The target is a DUF2007 domain-containing protein from Flavobacteriales.

Target sequence: MSELVILLQSSYLYEIEIAKSKLASRDIPSYVKNEFVNNVAVFPMSQNYVLVVSENDLEEAKKILEEDDSVDESEML

Starting antibody Fv, with VH and VL each numbered sequentially: VH: QVQLLQSGAELVRPGASVTLSCKASGYTFAKYAIHWVKQTPVRGLDWIGAFLALEDSSASNQKVKGRAILTADKSSSTAYMELRSLTSEDSAVYYCTRNVNIFSLGVWGTGTTVTVSS VL: DVLMTQTPLSLPVSLGGQASISCRSSQSLVQSTLNPPLEWYLQKPGQSPKLLIYKVSNRYSGVPDRFSGSGSGTDFTLKISRVETEDLGVYYCFQGLHPPPTFGGGTKLEIK

Folding the sequences together gives this model.
């Protein structure tokens, strides 16, 4: 029973979309919620986008989002 | 090698529009956002907006909303910014830049100088 | 908009010396699950800006370890040890947490 936890909030959908794409390329499922889970640091906007992951994936997902990808990774693997 | 090649200098009249281009190479264009940043000697660096071609998703600074139109052509891997109703306040160097993680702007174009003169 | 205030505006240093640049935000940059997107950029004369430090303290690829970032909340610092001539230029801090993203006004590093 893994719970979904907040990985990222943003007022900008494009940021959430980038994050989701990066996680998907590393086989980590993630889900977009619109203003649904607002129990973390304050985003004052009512149009918050929230990206959630399994709590079991949270630390790995954080690492993936923090990676420097100055080398284009379309050629990975 | 990831590169952003920007169009050449523009000299335009007040009230006109200009379209700046930013041709990307060396990566999967649609998967990354292209941001636009304005630079003047007085104000330094100002974020204008971003466009993500994967989802046709854009965001822009409210200071330029309605005047700055961000688009892209996936088939040519080229991002565009149209600036409308130009004034002398729009004279600046405009950079396109790509994220290297969600927030960080790690790849920069060489800039396009726009001069608005009456 | 979040105001990013840099001090000093101009920073003369000797070659081989140390430089310290302050950046203060008008709003807290706390983020509960990720380090805040507080970054440092260098624009050398005649060049485009370049990313140096992301998420407060992480050096971007190719950035020498004589560059270090630190801070939290509203108060952030970039330190440069053993300053070299290629370090000349204008340093900008940047926040990407609160829309719209904003840059600091810049600190010009000058060699005495």
């Amino acid at each position: 029973m893994s719970e979904l936890v907040i990985l990222l909030q943003s007022s900008y959908l494009y940021e959430i979309e980038i994050a989701k794409s990066k996680l998907a390329s590393r086989d980590i499922p993630s889900y977009v919620k619109n203003e649904f889970v607002n129990n973390v640091a304050v985003f004052p906007m009512s149009q918050n986008y929230v990206l959630v992951v399994s709590e079991n994936d949270l630390e790995e997902a954080k690492k993936i989002l923090e990676e420097d990808d100055s080398v284009d990774e379309s050629e990975m693997l | 090698q990831v590169q952003l090649l920007q169009s050449g200098a523009e000299l335009v009249r007040p009230g006109a529009s200009v379209t700046l281009s930013c041709k990307a190479s060396g990566y999967t264009f649609a998967k990354y956002a292209i941001h636009w940043v304005k630079q003047t000697p007085v104000r330094g660096l100002d974020w204008i907006g971003a466009f993500l071609a994967l989802e046709d998703s854009s965001a822009s600074n409210q200071k330029v909303k309605g005047r700055a139109i961000l688009t892209a052509d996936k088939s040519s891997s080229t991002a565009y910014m149209e600036l409308r109703s130009l004034t002398s306040e729009d004279s600046a160097v405009y950079y396109c830049t790509r994220n290297v993680n969600i927030f960080s702007l790690g790849v920069w174009g060489t800039g396009t100088t726009v001069t608005v003169s009456s | 908009d979040v105001l990013m205030t840099q001090t000093p505006l101009s920073l003369p240093v000797s070659l081989g010396g140390q430089a310290s640049i302050s950046c203060r935000s008008s709003q807290s940059l706390v983020q509960s699950t990720l380090n805040p997107p507080l970054e440092w950029y260098l624009q050398k004369p005649g060049q485009s800006p370049k990313l140096l430090i992301y998420k407060v303290s992480n050096r971007y690829s190719g950035v020498p370890d004589r560059f270090s970032g630190s801070g939290s909340g509203t108060d952030f610092t970039l330190k440069i040890s053993r300053v070299e001539t290629e370090d000349l230029g204008v340093y900008y801090c940047f926040q990407g947490l609160h829309p719209p993203p904003t840059f600091g006004g810049g600190t010009k590093l000058e060699i005495k």

All structures and binding outcomes here are computed, and none has been measured.

## VL 97 and 99

In CDR-L3, VL Leu97 has no steady contact, while VL Pro99 rests against target Tyr12. Does changing Leu97 to Tyr and Pro99 to Leu improve affinity over the starting baseline?

No, predicted affinity is far poorer. The complex cannot be placed with confidence, so no contacts explain the loss. The start remains the baseline.

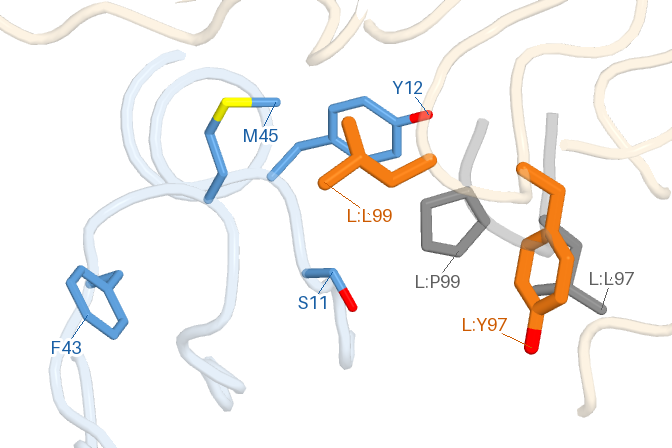
VL Leu97 to Tyr and Pro99 to Leu near target Ser11, Tyr12, Phe43 and Met45, with old side chains gray, new ones orange and the target blue. The close-ups each come from a single predicted structure, whose polar contacts are dashed; a bond that most other predictions lack is treated as absent in the text.

## VH 57 and VL 37

VH Ser57, in CDR-H2, hydrogen-bonds to target Glu17. VL Pro37, in CDR-L1, has no stable partner. Would a design with Ser57 to Thr and Pro37 to Arg beat the baseline?

Most likely, yes, and both substitutions carry forward. Thr57 keeps the hydrogen bond and adds packing on target Leu13 and Tyr14, while Arg37 forms a salt bridge with target Glu15. Either could account for the predicted gain.

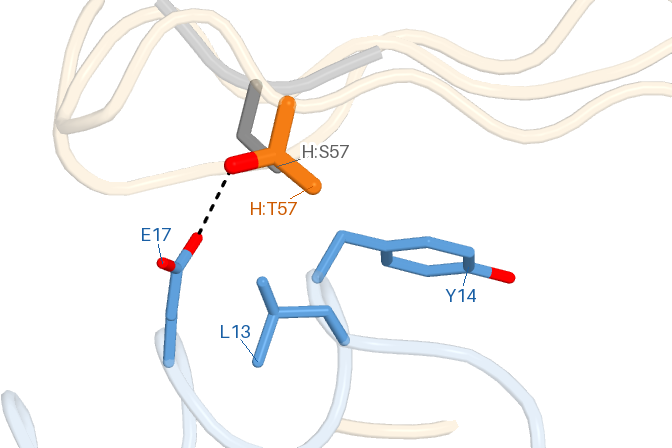
VH Ser57 to Thr beside target Leu13, Tyr14 and Glu17.

## VH 54

VH Leu54, in CDR-H2, only grazes target Glu17 and Ser21. Is Leu54 to Val positive, negative or neutral for affinity?

The prediction is negative, so Leu stays. Val54 makes no lasting contact, VH Leu52 and Thr57 lose their hold on target Glu17, and Thr57 also leaves target Leu13. The shorter, β-branched side chain may unsettle the loop.

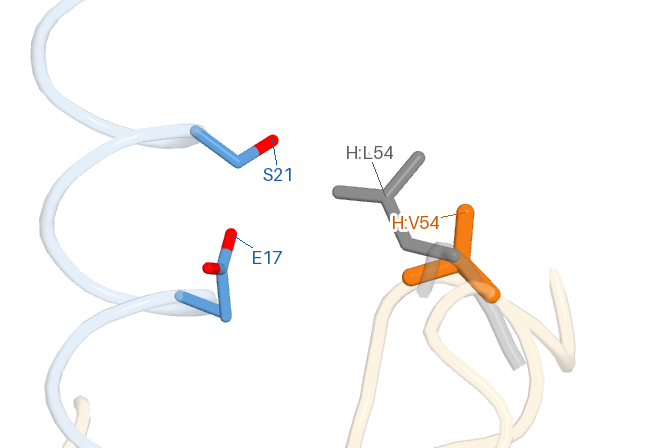
VH Leu54 to Val near target Glu17 and Ser21.

## VH 55

VH Glu55 lies against target Glu17, putting two negative charges close together. If the binder carried Glu55 to Arg, would binding strengthen?

No, predicted binding stays about the same, and the baseline stands. Arg55 forms a salt bridge with Glu17, but VH Thr57 loses its hydrogen bond to that residue and its contact with target Leu13. The gains and losses may cancel.

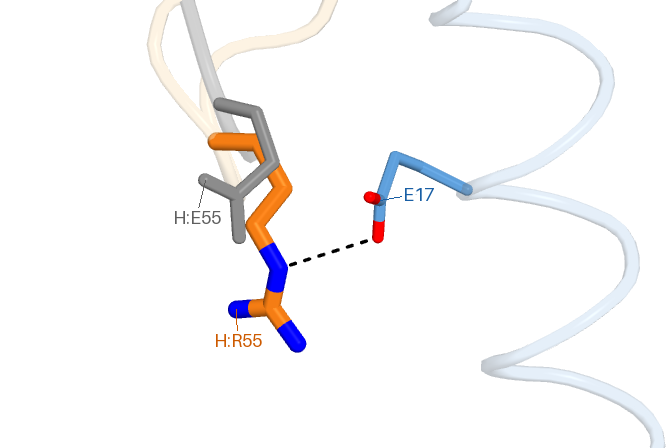
VH Glu55 to Arg beside target Glu17.

## VL 99

VL Pro99 now rests on target Ser11 and Tyr12. Does Pro99 to Leu alone give better affinity?

No, modelled affinity is about equal, and Pro stays. Leu99 packs on Tyr12 and VL His98 gains a backbone hydrogen bond to it, but VH Trp47 and Ala59 lose touch with it. The first design's loss may therefore reflect Tyr97 or the combination, though the baseline has since changed.

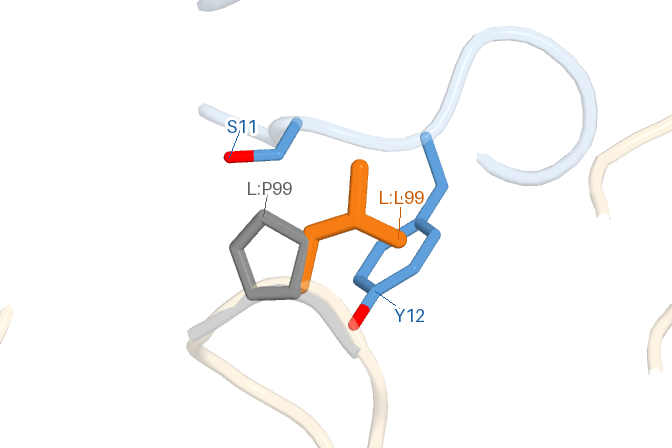
VL Pro99 to Leu near target Ser11 and Tyr12, with the old binder laid onto the new pose.

## VH 98

VH Arg98, at the base of CDR-H3, lightly touches target Asp69. Would a design with Arg98 to Tyr outperform the baseline?

Probably not; it is predicted to fall short, so Arg stays. Tyr98 finds no steady partner. Removing a positive charge beside the target's acidic loop plausibly costs more than new packing elsewhere returns.

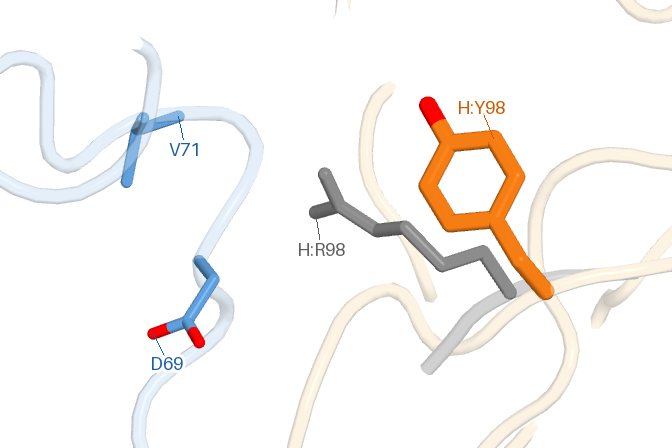
VH Arg98 to Tyr near target Asp69 and Val71.

## VL 33

VL Thr33, in CDR-L1, makes a backbone hydrogen bond to target Lys62. How would you rate Thr33 to Asn for affinity?

Positive, by prediction, and it joins the baseline. Asn33 itself has no steady contact, and VH Val100 loses a backbone bond to target Asp69. However, VH Val2, Thr57 and Ile102 gain packing on target Ser70, Glu17 and Lys22, respectively. The benefit may be indirect, through a shift in how the Fv sits.

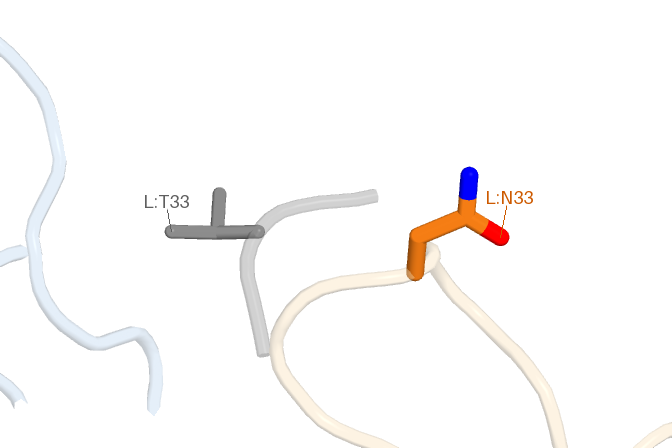
VL Thr33 to Asn, with no target residue close enough to be drawn.

## VL 60 and 101

VL Tyr60, in CDR-L2, hydrogen-bonds to target Asp68 and Ser70. VL Pro101, in CDR-L3, packs on target Tyr12. Would Tyr60 to Phe with Pro101 to Lys strengthen binding?

Yes, binding is expected to strengthen, and both enter the baseline. Phe60 gives up the hydrogen bonds and barely reaches the target. Lys101 keeps the packing, adds a backbone hydrogen bond with Tyr12 and forms a salt bridge with target Glu15. VH also gains contacts from target Asp69 to Val71. A second positive charge at Glu15 is an appealing explanation, but neither substitution is tested alone.

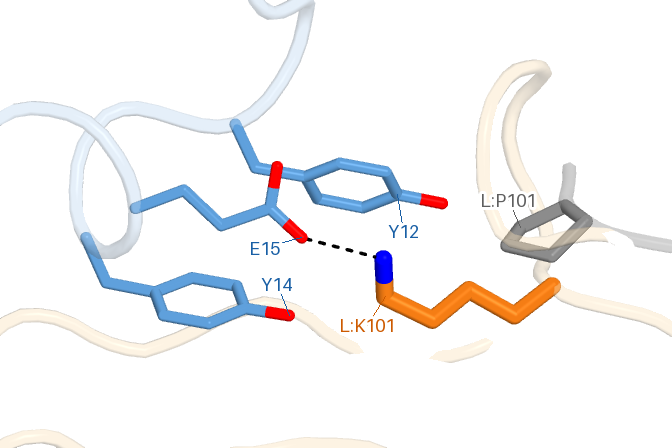
VL Pro101 to Lys beside target Tyr12, Tyr14 and Glu15.

## VH 98 and VL 55

VH Arg98 now holds target Asp69 by a salt bridge and a hydrogen bond to its backbone. VL Lys55, in CDR-L2, pairs with target Glu66. Does Arg98 to Tyr with Lys55 to Arg improve affinity?

No, computed affinity is poorer, and neither is kept. Arg55 preserves its salt bridge, but Tyr98 again lacks a steady contact, and VH Asn101 loses a backbone bond to Asp69. Tyr98 is the likelier cause, having also lost on its own.

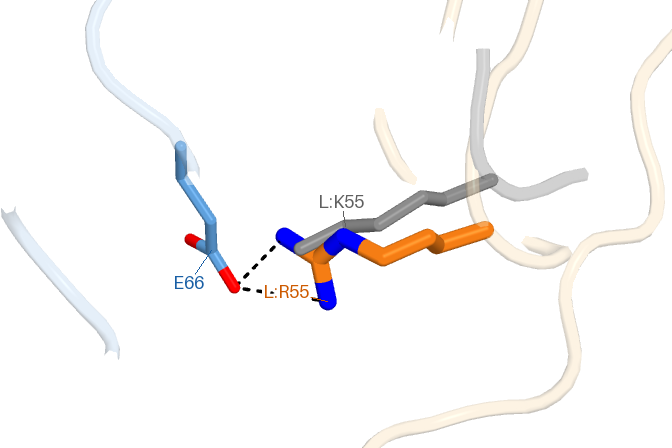
VL Lys55 to Arg beside target Glu66.

## VL 97 and 99 again

VL Leu97 brushes target Ser11 and Tyr12, and VL Pro99 packs on both. Would Leu97 to Phe with Pro99 to Ile beat the baseline?

Probably not; they are predicted to be even, so the baseline holds. Ile99 matches proline's packing, while Phe97 and VL His98 make backbone bonds to Ser11 and Tyr12, respectively. An aromatic ring at 97 thus seems tolerable in this setting.

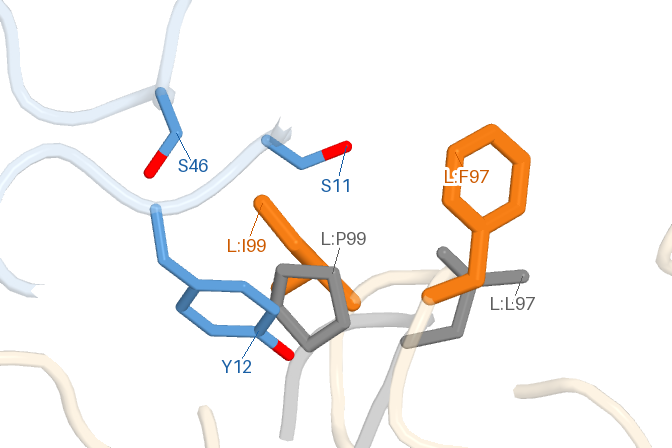
VL Leu97 to Phe and Pro99 to Ile near target Ser11, Tyr12 and Ser46.

## VL 31

VL Gln31, in CDR-L1, just reaches target Gln9. Does Gln31 to Glu help, hurt or leave affinity alone?

The predicted effect is neutral, and Gln stays. Glu31 touches Gln9 just as faintly, probably too peripherally for its charge to matter.

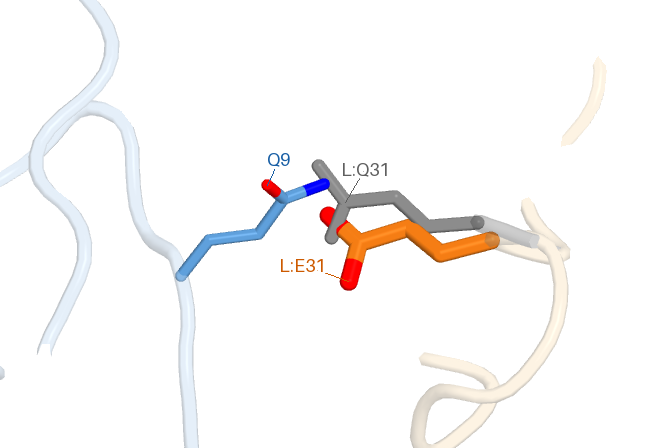
VL Gln31 to Glu near target Gln9.

## VH 32

VH Tyr32, in CDR-H1, hydrogen-bonds to target Lys22 and packs on target Asp69. With Tyr32 to Phe, would binding get stronger?

No, modelled binding is about the same, and Tyr stays. Phe32 retains the packing, but the hydrogen bond disappears, as does VH Ile102's contact with Lys22. The hydroxyl appears dispensable.

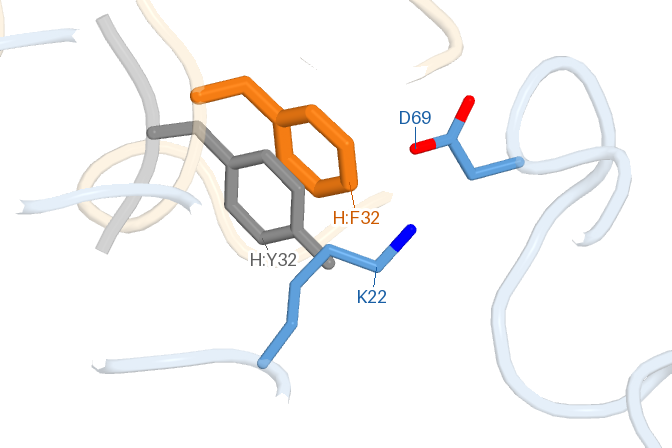
VH Tyr32 to Phe near target Lys22 and Asp69.

## VH 57 again

VH Thr57 packs on target Leu13, Tyr14 and Glu17, and hydrogen-bonds to the last. Does reverting Thr57 to Ser give better affinity?

No, predicted affinity is about equal, and Thr stays. Ser57 keeps the hydrogen bond and the Tyr14 contact. Threonine's methyl seems to add little here, suggesting that VL Arg37 supplied most of their earlier joint gain.

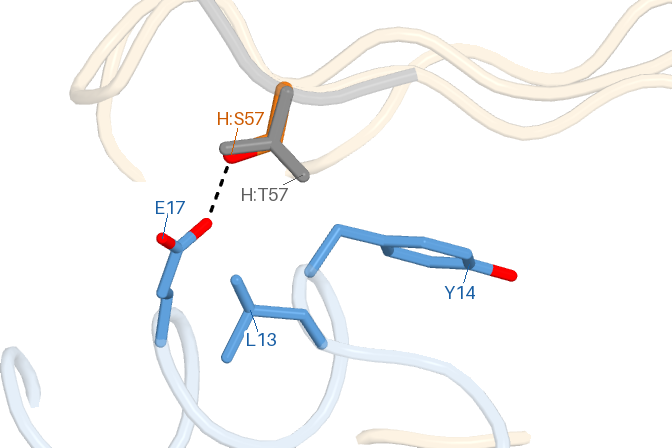
VH Thr57 to Ser beside target Leu13, Tyr14 and Glu17.

## VL 60

VL Phe60 skims target Asp68 and Ser70. Would a design with Phe60 to Trp bind better than the baseline?

Probably not; the prediction is a tie, so Phe stays. Trp60 packs on Asp68 and VL Tyr54 gains a hydrogen bond to target Glu66. A larger ring may gain little against such a polar loop.

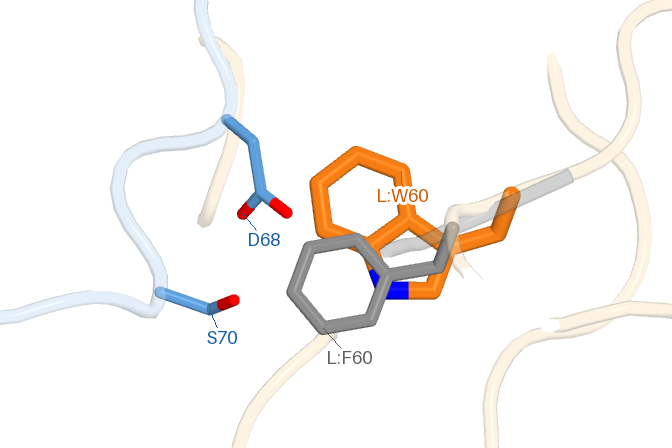
VL Phe60 to Trp near target Asp68 and Ser70.

## VL 35 and 60

VL Asn35, in CDR-L1, grazes target Glu66, as VL Phe60 does target Asp68 and Ser70. Is Asn35 to Gln with Phe60 to Arg positive, negative or neutral?

Neutral, by prediction, and neither is kept. Gln35 has no stable contact, while Arg60 forms a salt bridge with Asp68 and a hydrogen bond to Ser70. VH Arg98 loses its bond to the backbone of target Asp69, and other VH contacts shift, so the design may simply trade one grip for another.

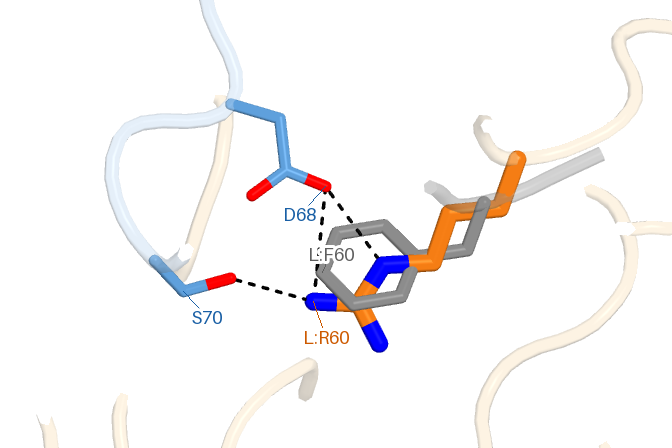
VL Phe60 to Arg near target Asp68 and Ser70.

## VH 32 again

VH Tyr32 spans target Lys22 and Asp69. If the binder carried Tyr32 to Gln, would binding strengthen?

No, it is expected to stay about the same, and Tyr remains. Gln32 hydrogen-bonds to Asp69, and CDR-H3 gains some contacts while losing others. The ring, too, seems replaceable.

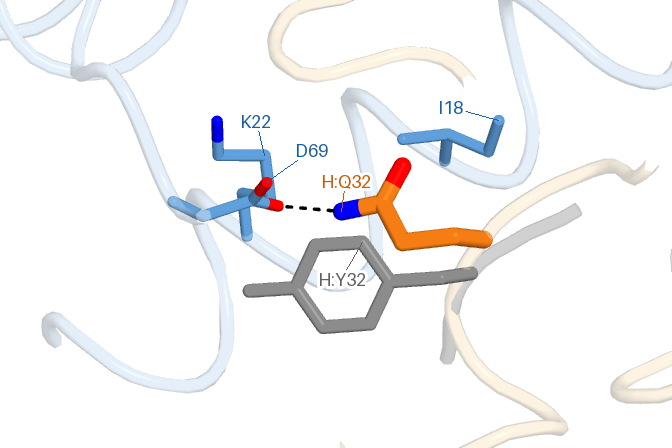
VH Tyr32 to Gln near target Ile18, Lys22 and Asp69.

## What the target wants

The best design is the eighth, with far better predicted binding than the start and a confidently modelled interface. It carries VH Ser57 to Thr, together with VL Thr33 to Asn, Pro37 to Arg, Tyr60 to Phe and Pro101 to Lys.

Final sequence: VH: QVQLLQSGAELVRPGASVTLSCKASGYTFAKYAIHWVKQTPVRGLDWIGAFLALEDTSASNQKVKGRAILTADKSSSTAYMELRSLTSEDSAVYYCTRNVNIFSLGVWGTGTTVTVSS VL: DVLMTQTPLSLPVSLGGQASISCRSSQSLVQSNLNPRLEWYLQKPGQSPKLLIYKVSNRFSGVPDRFSGSGSGTDFTLKISRVETEDLGVYYCFQGLHPPKTFGGGTKLEIK

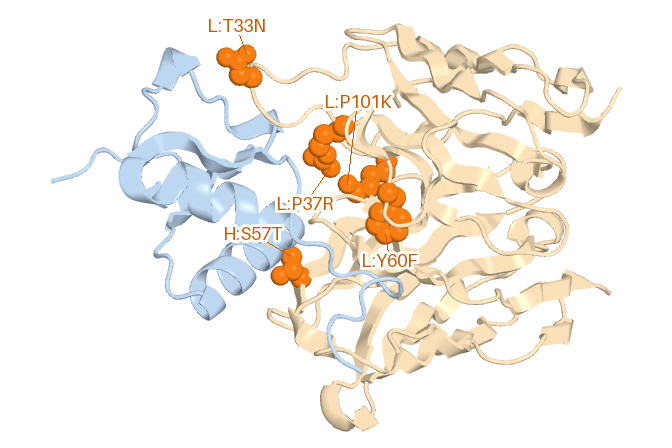
The whole final complex, with the target pale blue, the binder pale orange and side chains that differ from the start as orange spheres.

The predictions favor positive charges facing the target's acidic residues: VL Arg37 and Lys101 at Glu15, VL Lys55 at Glu66, and VH Arg98 at Asp69. They also favor keeping a small hydroxyl side chain at VH 57 for target Glu17, and Asn over Thr at VL 33.

The modelled packing centers on two target tyrosines. Tyr14 meets VH Ala33, His35, Ala50, Leu52 and Ala59, while Tyr12 meets VH Trp47 and Ala59 and a nonpolar residue at VL 99. VH Ile102 and Phe103 add hydrophobic cover around target Leu8, Ala19 and Leu65. Apart from VL 99, these binder positions are untested.

The predictions disfavor Tyr at VH 98, Val at VH 54, and Tyr97 combined with Leu99 in VL. VH 32 and VL 31 and 60 tolerate change. Extra salt bridges from VH 55 or VL 60 bring no predicted gain, perhaps because neighboring contacts are lost as they form.